Client: A lone cysteine lies on a helix in the site I am aiming at, on a Roadblock/LAMTOR2 domain-containing protein from Gammaproteobacteria.

The target is: MGSTAGSVNAAAAITSDGMIIASVLQDGVDADRFAAMSASLLALAEREINEIQRGRLRQLLIEGTEGAVLLVQAGSDAVLAVSAEPNALIGKVFLEARRAAGKLQECLADGE

My starting nanobody is: QVQLQESGGGLVQAGGSLRLSCTTSGFTSPLVAISWFRQAPGEEREFVGRIFVNIGRTRYADSVKGRFTISRDNAKNTFYLQMNSLKTEDTAVYYCAATDLGSLREYWGQGTQVTVSS

Predicted structure:
Amino acid sequence: MGSTAGSVNAAAAITSDGMIIASVLQDGVDADRFAAMSASLLALAEREINEIQRGRLRQLLIEGTEGAVLLVQAGSDAVLAVSAEPNALIGKVFLEARRAAGKLQECLADGE
Amino acid sequence: QVQLQESGGGLVQAGGSLRLSCTTSGFTSPLVAISWFRQAPGEEREFVGRIFVNIGRTRYADSVKGRFTISRDNAKNTFYLQMNSLKTEDTAVYYCAATDLGSLREYWGQGTQVTVSS
């Protein structure tokens, strides 16, 4: 997450099996449902990438008309989700999200 | 200002029990995890266990599995390490560390000494 308030306005850390670890989401967003749906999408995306022999899934971008959500793998056990405004510089969002996912992965690696 | 403070360390006989506390303050974003580490003199810091704060899921190093339990007091931003069946090998300075969603940094306490006598 970091100090990127201008680029990212919502975030969640999610287990690979779809449980919210921590979140700052907009009012009206059901965090548990968001996490479960995100995990399902990532599982399907992982199967697709494997099917076409492109290695392992790294990230998934979900772009809507009112902004985007980026799901970034943080090791094998967790996912970082970040939300961006419709006019955000998407390249900057990608960079910050990947950096934050790396930090999350480091925090979780001690148990491996 | 983020602060973590361990307490509850002391001297205990082998086979005994001890409960450590980690009190957190100053966090402006949700906590992701609280972890416990320990370090004996001349040794590298060793992972002991972790709790994912929101879901309560825990994970332990093999060396303490079944003997140590991490829990939380929801009302007081305090986390506990319950240590049972203590062995002389558990002698170390015990540290808590916290990670929050906003920074994804590890913040560390000052440590509390645990000494297990035979």
């Amino acid at each position: 997450m970091g100090s990127t308030a201008g680029s990212v306005n919502a975030a969640a850390a999610i287990t690979s099996d779809g449980m919210i670890i921590a979140s700052v989401l907009q009012d009206g967003v059901d965090a548990d449902r968001f996490a479960a749906m995100s995990a399902s999408l990532l599982a399907l995306a992982e199967r697709e990438i494997n099917e076409i022999q492109r290695g392992r899934l790294r990230q998934l971008l979900i772009e809507g008309t009112e902004g985007a959500v980026l799901l970034v793998q943080a090791g094998s056990d967790a996912v970082l989700a970040v939300s961006a405004e419709p006019n955000a510089l998407i390249g900057k969002v990608f960079l910050e999200a990947r950096r934050a996912a790396g930090k999350l992965q480091e925090c979780l690696a001690d148990g491996e | 200002q983020v602060q973590l403070q361990e307490s509850g360390g002391g001297l205990v006989q082998a086979g005994g029990s001890l409960r450590l506390s980690c009190t957190t303050s100053g966090f402006t974003s949700p906590l992701v995890a609280i972890s416990w580490f320990r370090q004996a003199p001349g040794e590298e810091r060793e992972f002991v266990g972790r709790i994912f704060v929101n879901i309560g899921r825990t994970r332990y190093a093999d060396s303490v599995k079944g003997r140590f339990t991490i829990s939380r007091d929801n009302a007081k931003n305090t986390f506990y390490l319950q240590m049972n069946s203590l062995k002389t090998e558990d002698t170390a300075v015990y540290y808590c560390a916290a990670t929050d969603l906003g920074s994804l940094r590890e913040y560390w306490g000052q440590g509390t000494q645990v000494t297990v006598s035979s």

Consultant: Structures and outcomes here are computed rather than measured, with each binding change reflecting how a structure prediction model rates that variant's interface. Numbering runs sequentially along each chain, without an antibody scheme.

Client: In the binder's CDR2, F52 rests against target I21 and L108, and N54 hydrogen-bonds to the backbone of target I20. Does F52Y with N54Y give better affinity than the starting design has?

Consultant: No, far poorer predicted affinity. The variant has no reliable placement. An added hydroxyl beside hydrophobic residues or a lost backbone bond could be responsible.

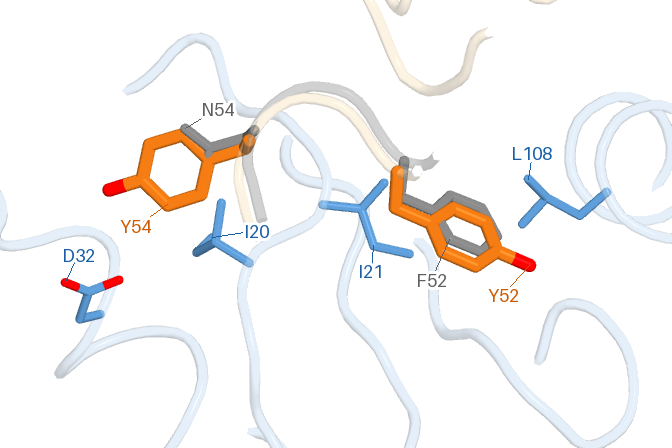
F52Y and N54Y near target I20, I21 and L108, with old side chains gray, new ones orange and target residues blue. In every panel, a dashed line is a polar contact in that particular model; a bond that most other predictions lack is treated as absent in the text.

Client: Binder R50 bonds to the backbone of target C107 and L108, packs against L108 and forms a salt bridge with D110. Should R50L be considered a downgrade?

Consultant: Yes, a predicted downgrade, with the docking left uncertain. Leucine's side chain can supply neither the hydrogen bonds nor the charge, which probably explains the loss.

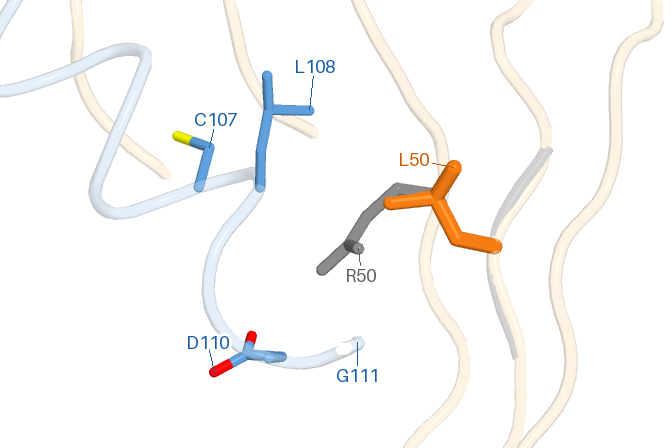
R50L overlaid on the earlier pose, beside target C107, L108 and D110.

Client: Binder P30 touches target V24, I55 touches target M19, and G102 shares a backbone hydrogen bond with target G2. Do P30L, I55D and G102L sacrifice binding strength?

Consultant: Yes, much predicted strength is sacrificed, and no trustworthy complex emerges. Aspartate may suit methionine poorly, or either leucine may crowd its neighbours.

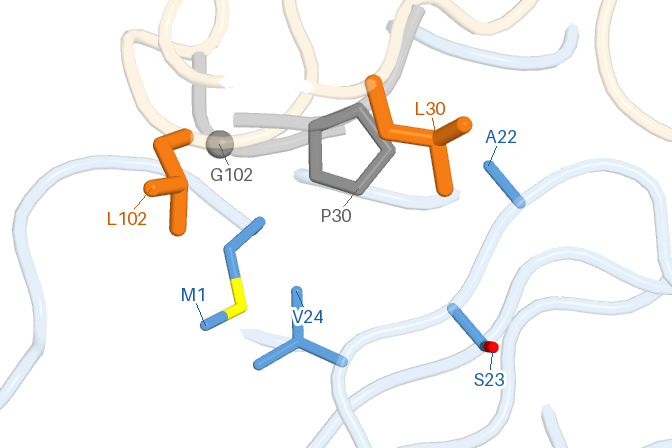
G102L and P30L overlaid on the earlier pose, near target M1, S23 and V24.

Client: Binder R57 and R59 form salt bridges with target D17 and D77, while binder L104 lies against target A100, K103 and L104. Do R57K, R59L and L104Y make a better or a worse binder?

Consultant: A far worse one, as modelled, without a settled binding position. Losing the D77 bridge or forcing a ring against the helix are both plausible causes.

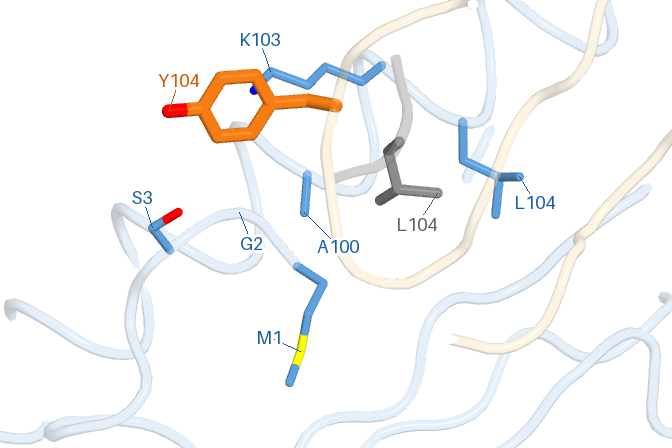
L104Y overlaid on the earlier pose, against target A100, K103 and L104.

Client: Is P30A alone, changing the CDR1 proline that meets target V24, deleterious to binding?

Consultant: Yes, it is predicted to be deleterious. Its contacts cannot be read reliably, but proline may help by stiffening the loop as well as touching the target.

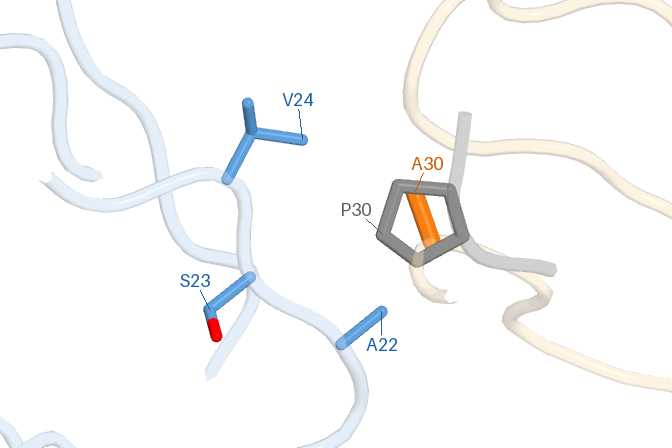
P30A beside target A22, S23 and V24.

Client: In CDR3, L101 sits on target A11, A22 and S23, while binder R105 has no lasting contact. Are L101F and R105E expected to increase affinity?

Consultant: Yes, an increase is expected, and both edits enter the running best. F101 keeps those contacts and adds target A12, A13, V24 and L80, while E105 forms a salt bridge with target K103. The small alanines on these strands probably leave room for a broad ring, and the charge reversal complements the lysine. Either edit could carry the gain.

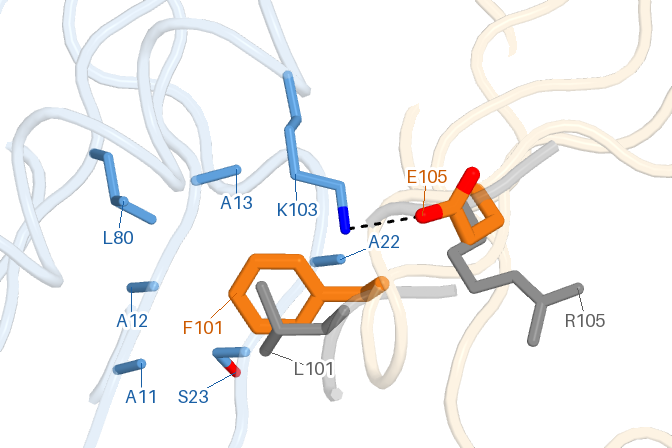
L101F and R105E with target A11, A13, A22, L80 and K103.

Client: Binder V32 now touches target I21 and L104, N54 bonds to target I20, and E105 pairs with target K103. Do V32L, N54R and E105P give better affinity than the running best has?

Consultant: No, much poorer computed affinity. L32 adds target A22 and R54 pairs with target D32, but the I20 backbone bond and K103 bridge disappear. Binder R50 also loses target L108, and R59 loses target D77. The new contacts apparently cannot compensate.

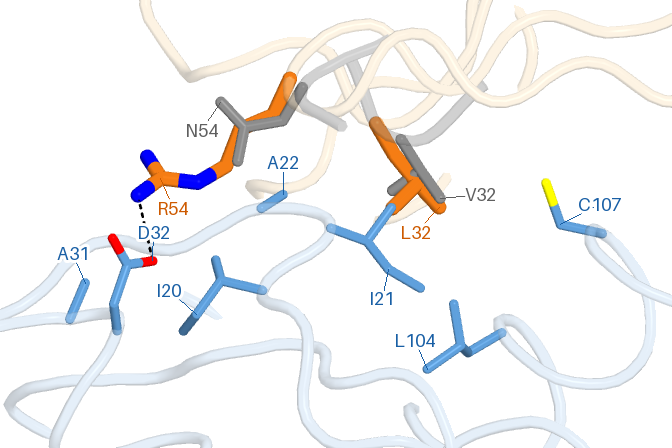
V32L and N54R near target I20, I21, A22 and D32.

Client: Binder F101 covers the strand patch, S103 has a backbone hydrogen bond with target K103, and binder L104 leans on that same helix. Is the F101L, S103W, L104V variant a downgrade?

Consultant: Yes, a large predicted downgrade, with no dependable pose. Shrinking two hydrophobic side chains may leave gaps, though the bulky tryptophan could also interfere.

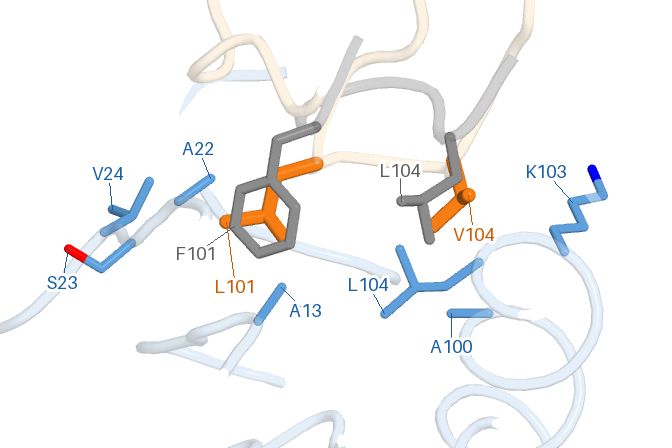
F101L and L104V with target A13, A22, K103 and L104.

Client: Binder V32 contacts target I21 and L104, S103 bonds to target K103, and E106 sits near the like-charged target D110. Do V32I, S103Y and E106D sacrifice strength?

Consultant: Yes, modelled strength falls. I32 keeps only target I21, Y103 merely grazes target K103, and D106 meets target C107 while remaining negative. A looser hold on the helix may be the cost.

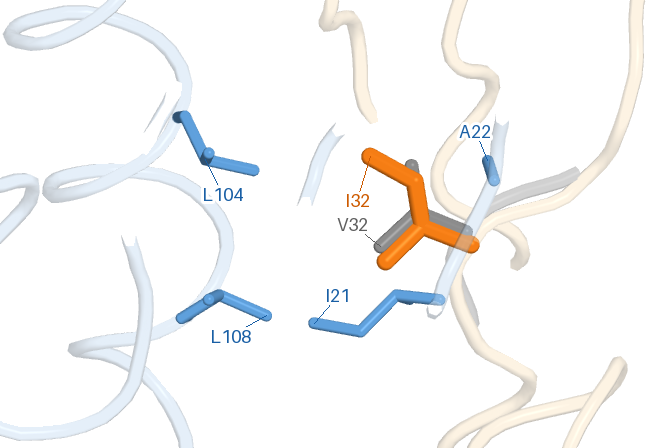
V32I among target I21, A22, L104 and L108.

Client: With binder I55 on target M19 and F101 on the strands, do I55V and F101L make a better or a worse binder?

Consultant: A much worse binder is predicted, and its placement is unclear. Both edits remove hydrophobic surface. F101L again accompanies a steep drop, which casts suspicion on it without isolating it.

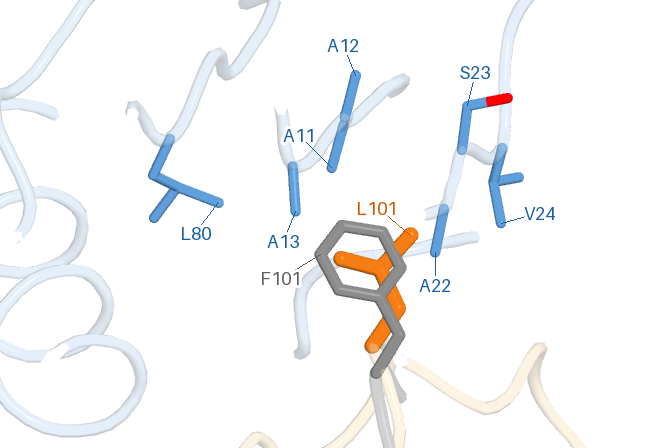
F101L facing target A11, A13, A22, V24 and L80.

Client: Binder F52 now rests only against target L108. Is F52L deleterious?

Consultant: No, it is predicted to be highly advantageous, and it joins the running best. L52 only brushes target L108, and binder P30 regains target V24. Meanwhile binder V32, R59 and S103 lose their links to target L104, D77 and K103, respectively. These contacts do not explain the gain, though a smaller residue might let the surfaces settle together.

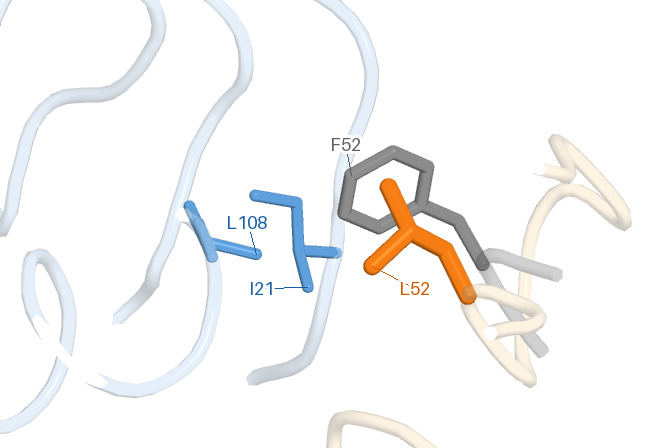
F52L beside target I21 and L108.

Client: Binder T99 touches target C107, F101 covers the strands and target M1, and E105 pairs with target K103. Are T99L, F101Y and E105P expected to increase affinity?

Consultant: No, a large decrease is expected, with no convincing bound arrangement. Proline removes the charge and restricts the loop, while tyrosine may bury a hydroxyl in a mostly nonpolar patch.

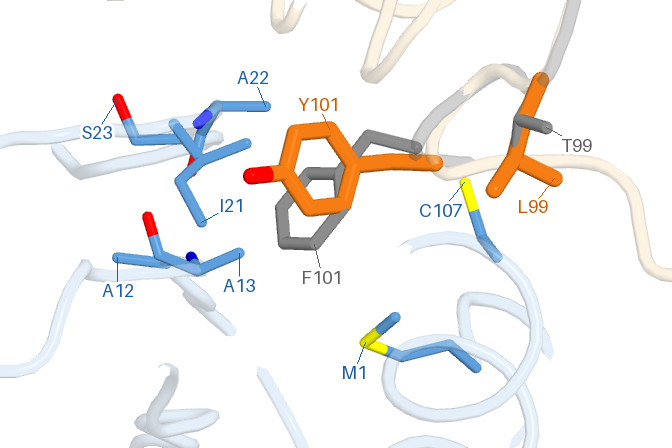
F101Y and T99L overlaid on the earlier pose, near target A13, A22 and C107.

Client: Binder G102 just skims target M1. Does G102E give better affinity?

Consultant: No, about equal predicted affinity, so glycine stays. E102 makes only glancing contact with target M1, G2 and S3, suggesting that this chain end offers room but little to grip.

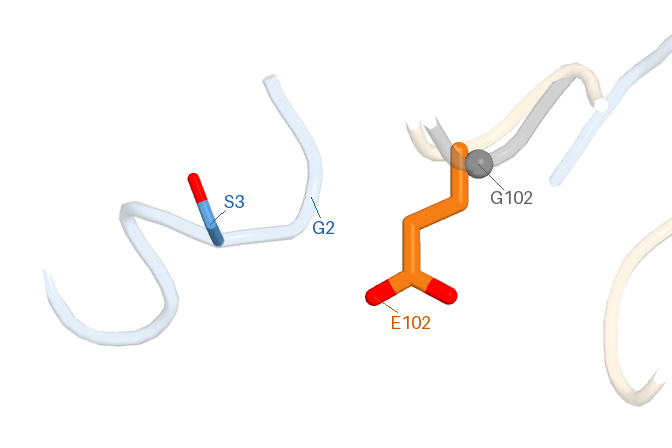
G102E beside target G2 and S3.

Client: Binder S35 hardly reaches target D110, and T99 lies against target C107. Should S35Y with T99M count as a downgrade?

Consultant: Yes, a downgrade in the prediction. Both new side chains contact target C107, and Y35 bonds to its backbone, but binder R50 stops packing against target L108. The extra bulk may crowd the helix end.

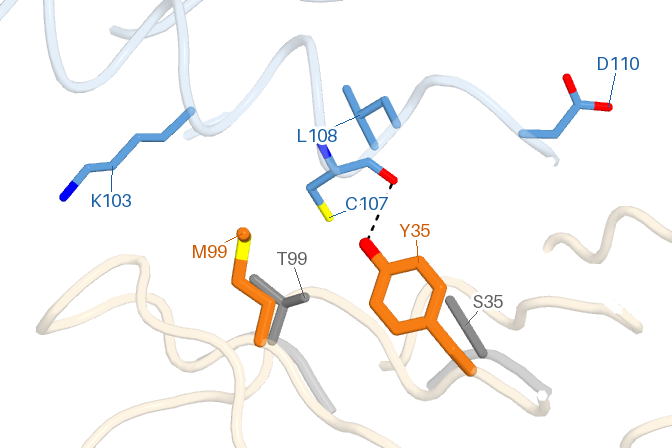
T99M and S35Y around target C107, L108 and D110.

Client: Binder R57 has a salt bridge with target D17. Does R57Y sacrifice binding strength?

Consultant: No, predicted strength is preserved, although the edit is not carried forward. Y57 only grazes target D17 and M19, so that bridge seems dispensable.

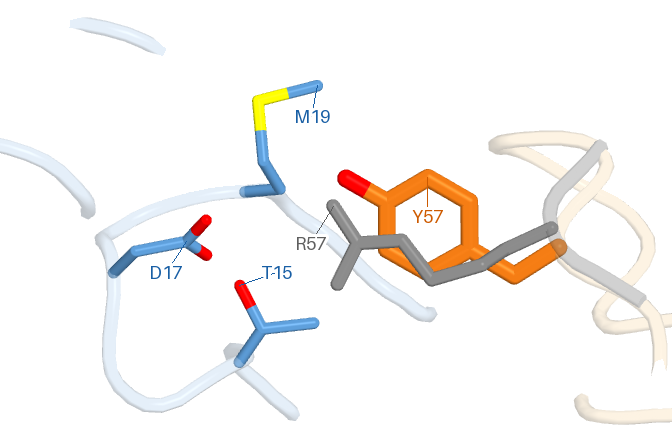
R57Y near target T15, D17 and M19.

Client: Binder A33 scarcely meets target C107, T99 packs against it, and E106 remains near target D110. Do A33L, T99V and E106Y make a better or a worse binder?

Consultant: A better one, as computed, and this becomes the running best. L33, V99 and Y106 all contact target C107, and Y106 also touches and hydrogen-bonds to target D110. Binder I55 gains target I20 and I21, while R50 loses its packing against target L108. Nonpolar cover for the cysteine and relief of charge repulsion probably help, but no single edit can be credited.

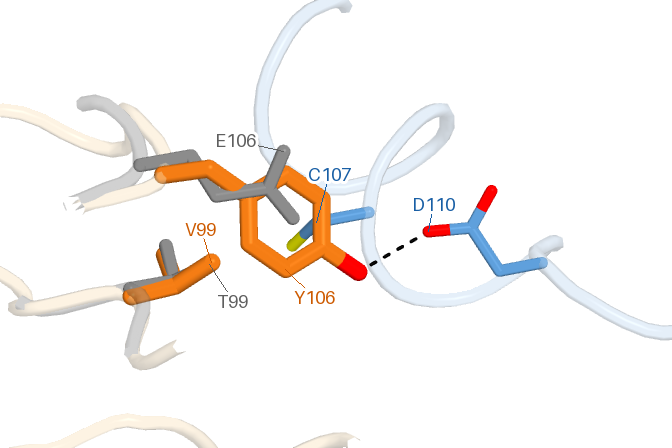
E106Y and T99V beside target C107 and D110.

Client: Binder R59 now bonds to the backbone of target L108 and D110 and pairs with target E112. F101 holds the strands, and E105 holds target K103. Are R59N, F101V and E105Q deleterious?

Consultant: Yes, severely so in the model. N59 hardly reaches the target's tail, V101 retains only target A22, and Q105 has no stable partner. Three attachments weaken together, which likely outweighs binder R50's added contacts with target L108 and D110.

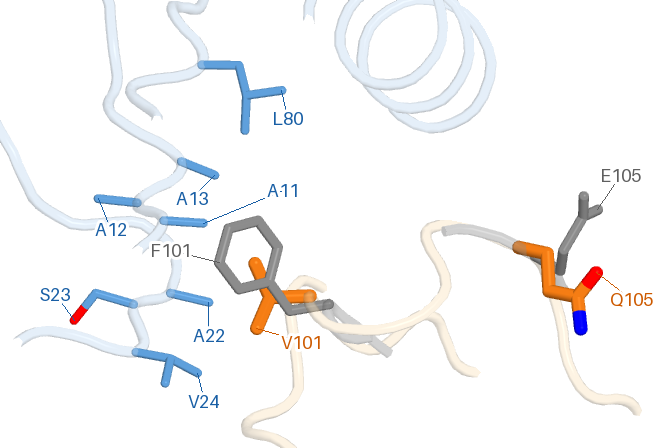
F101V and E105Q with target A11, A13, A22 and L80.

Client: Binder N54 bonds to target I20, I55 spans target M19 through I21, and F101 occupies the strand patch. Are N54W, I55R and F101W expected to increase affinity?

Consultant: No, a steep decrease is expected. W101 keeps the patch and adds target M1, W54 lies on target I20 and I21, and R55 pairs with target D32. However, binder N54's and R59's bonds to the target backbone vanish, along with I55's packing. Those interactions may matter more than added bulk.

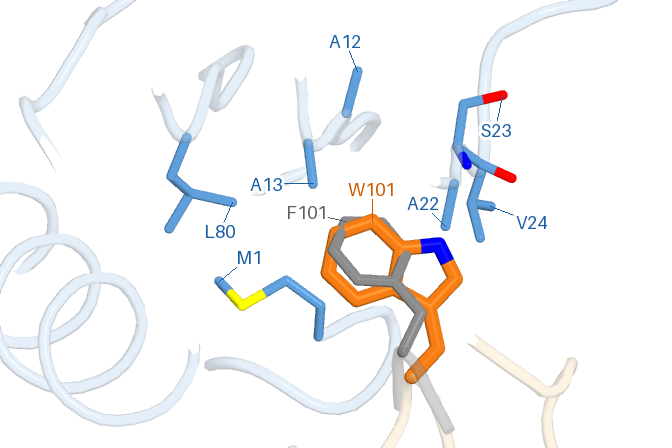
F101W against target M1, A13, A22, V24 and L80.

Client: Binder S103 lightly brushes target K103. Does S103Y give better affinity than the running best has?

Consultant: No, modelled affinity is about equal, and serine stays. Y103 rests against target S3, apparently a contact of little value.

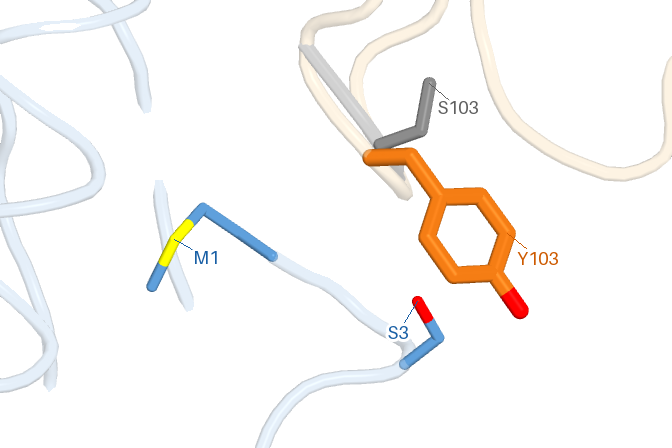
S103Y near target M1 and S3.

Client: Which design comes out best overall?

Consultant: The one carrying A33L, F52L, T99V, L101F, R105E and E106Y. It is predicted to bind far better than the start, with a confidently modelled interface.

Its sequence is: QVQLQESGGGLVQAGGSLRLSCTTSGFTSPLVLISWFRQAPGEEREFVGRILVNIGRTRYADSVKGRFTISRDNAKNTFYLQMNSLKTEDTAVYYCAAVDFGSLEYYWGQGTQVTVSS

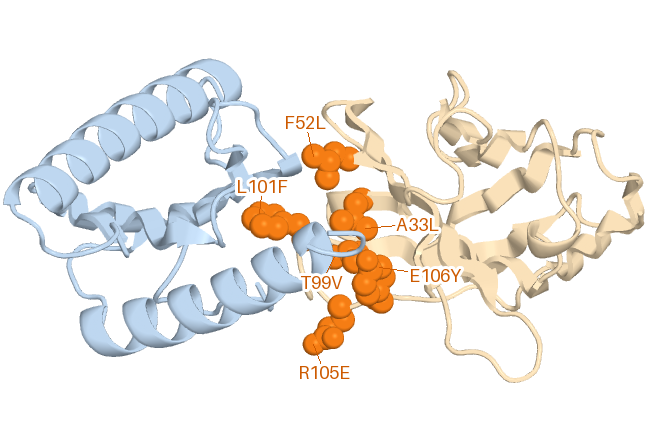
The final complex, with the target pale blue, the binder pale orange and side chains that differ from the start as orange spheres.

Client: What does this target want from a binder?

Consultant: The predictions favor phenylalanine at binder position 101, over the target's alanine-rich strands, and glutamate at 105, opposite target K103. Around target C107 they favor the binder's aliphatic L33 and V99, with Y106 offering target D110 a hydrogen bond in place of a like charge. Those preferences come from grouped edits, whereas the advantage of leucine over phenylalanine at binder position 52 appears on its own.

They also favor keeping binder P30 and R50, each costly to replace alone. Less directly, they support binder N54 and R59 for hydrogen bonds to the target's backbone, and hydrophobic residues at binder positions 55 and 104. Positions 57, 102 and 103 of the binder tolerate the single edits tried, without gain.

They disfavor combinations that replace binder F101, put proline at 105, add bulk at 35 and 99 together, or trade backbone hydrogen bonds for larger side chains, even when new contacts appear.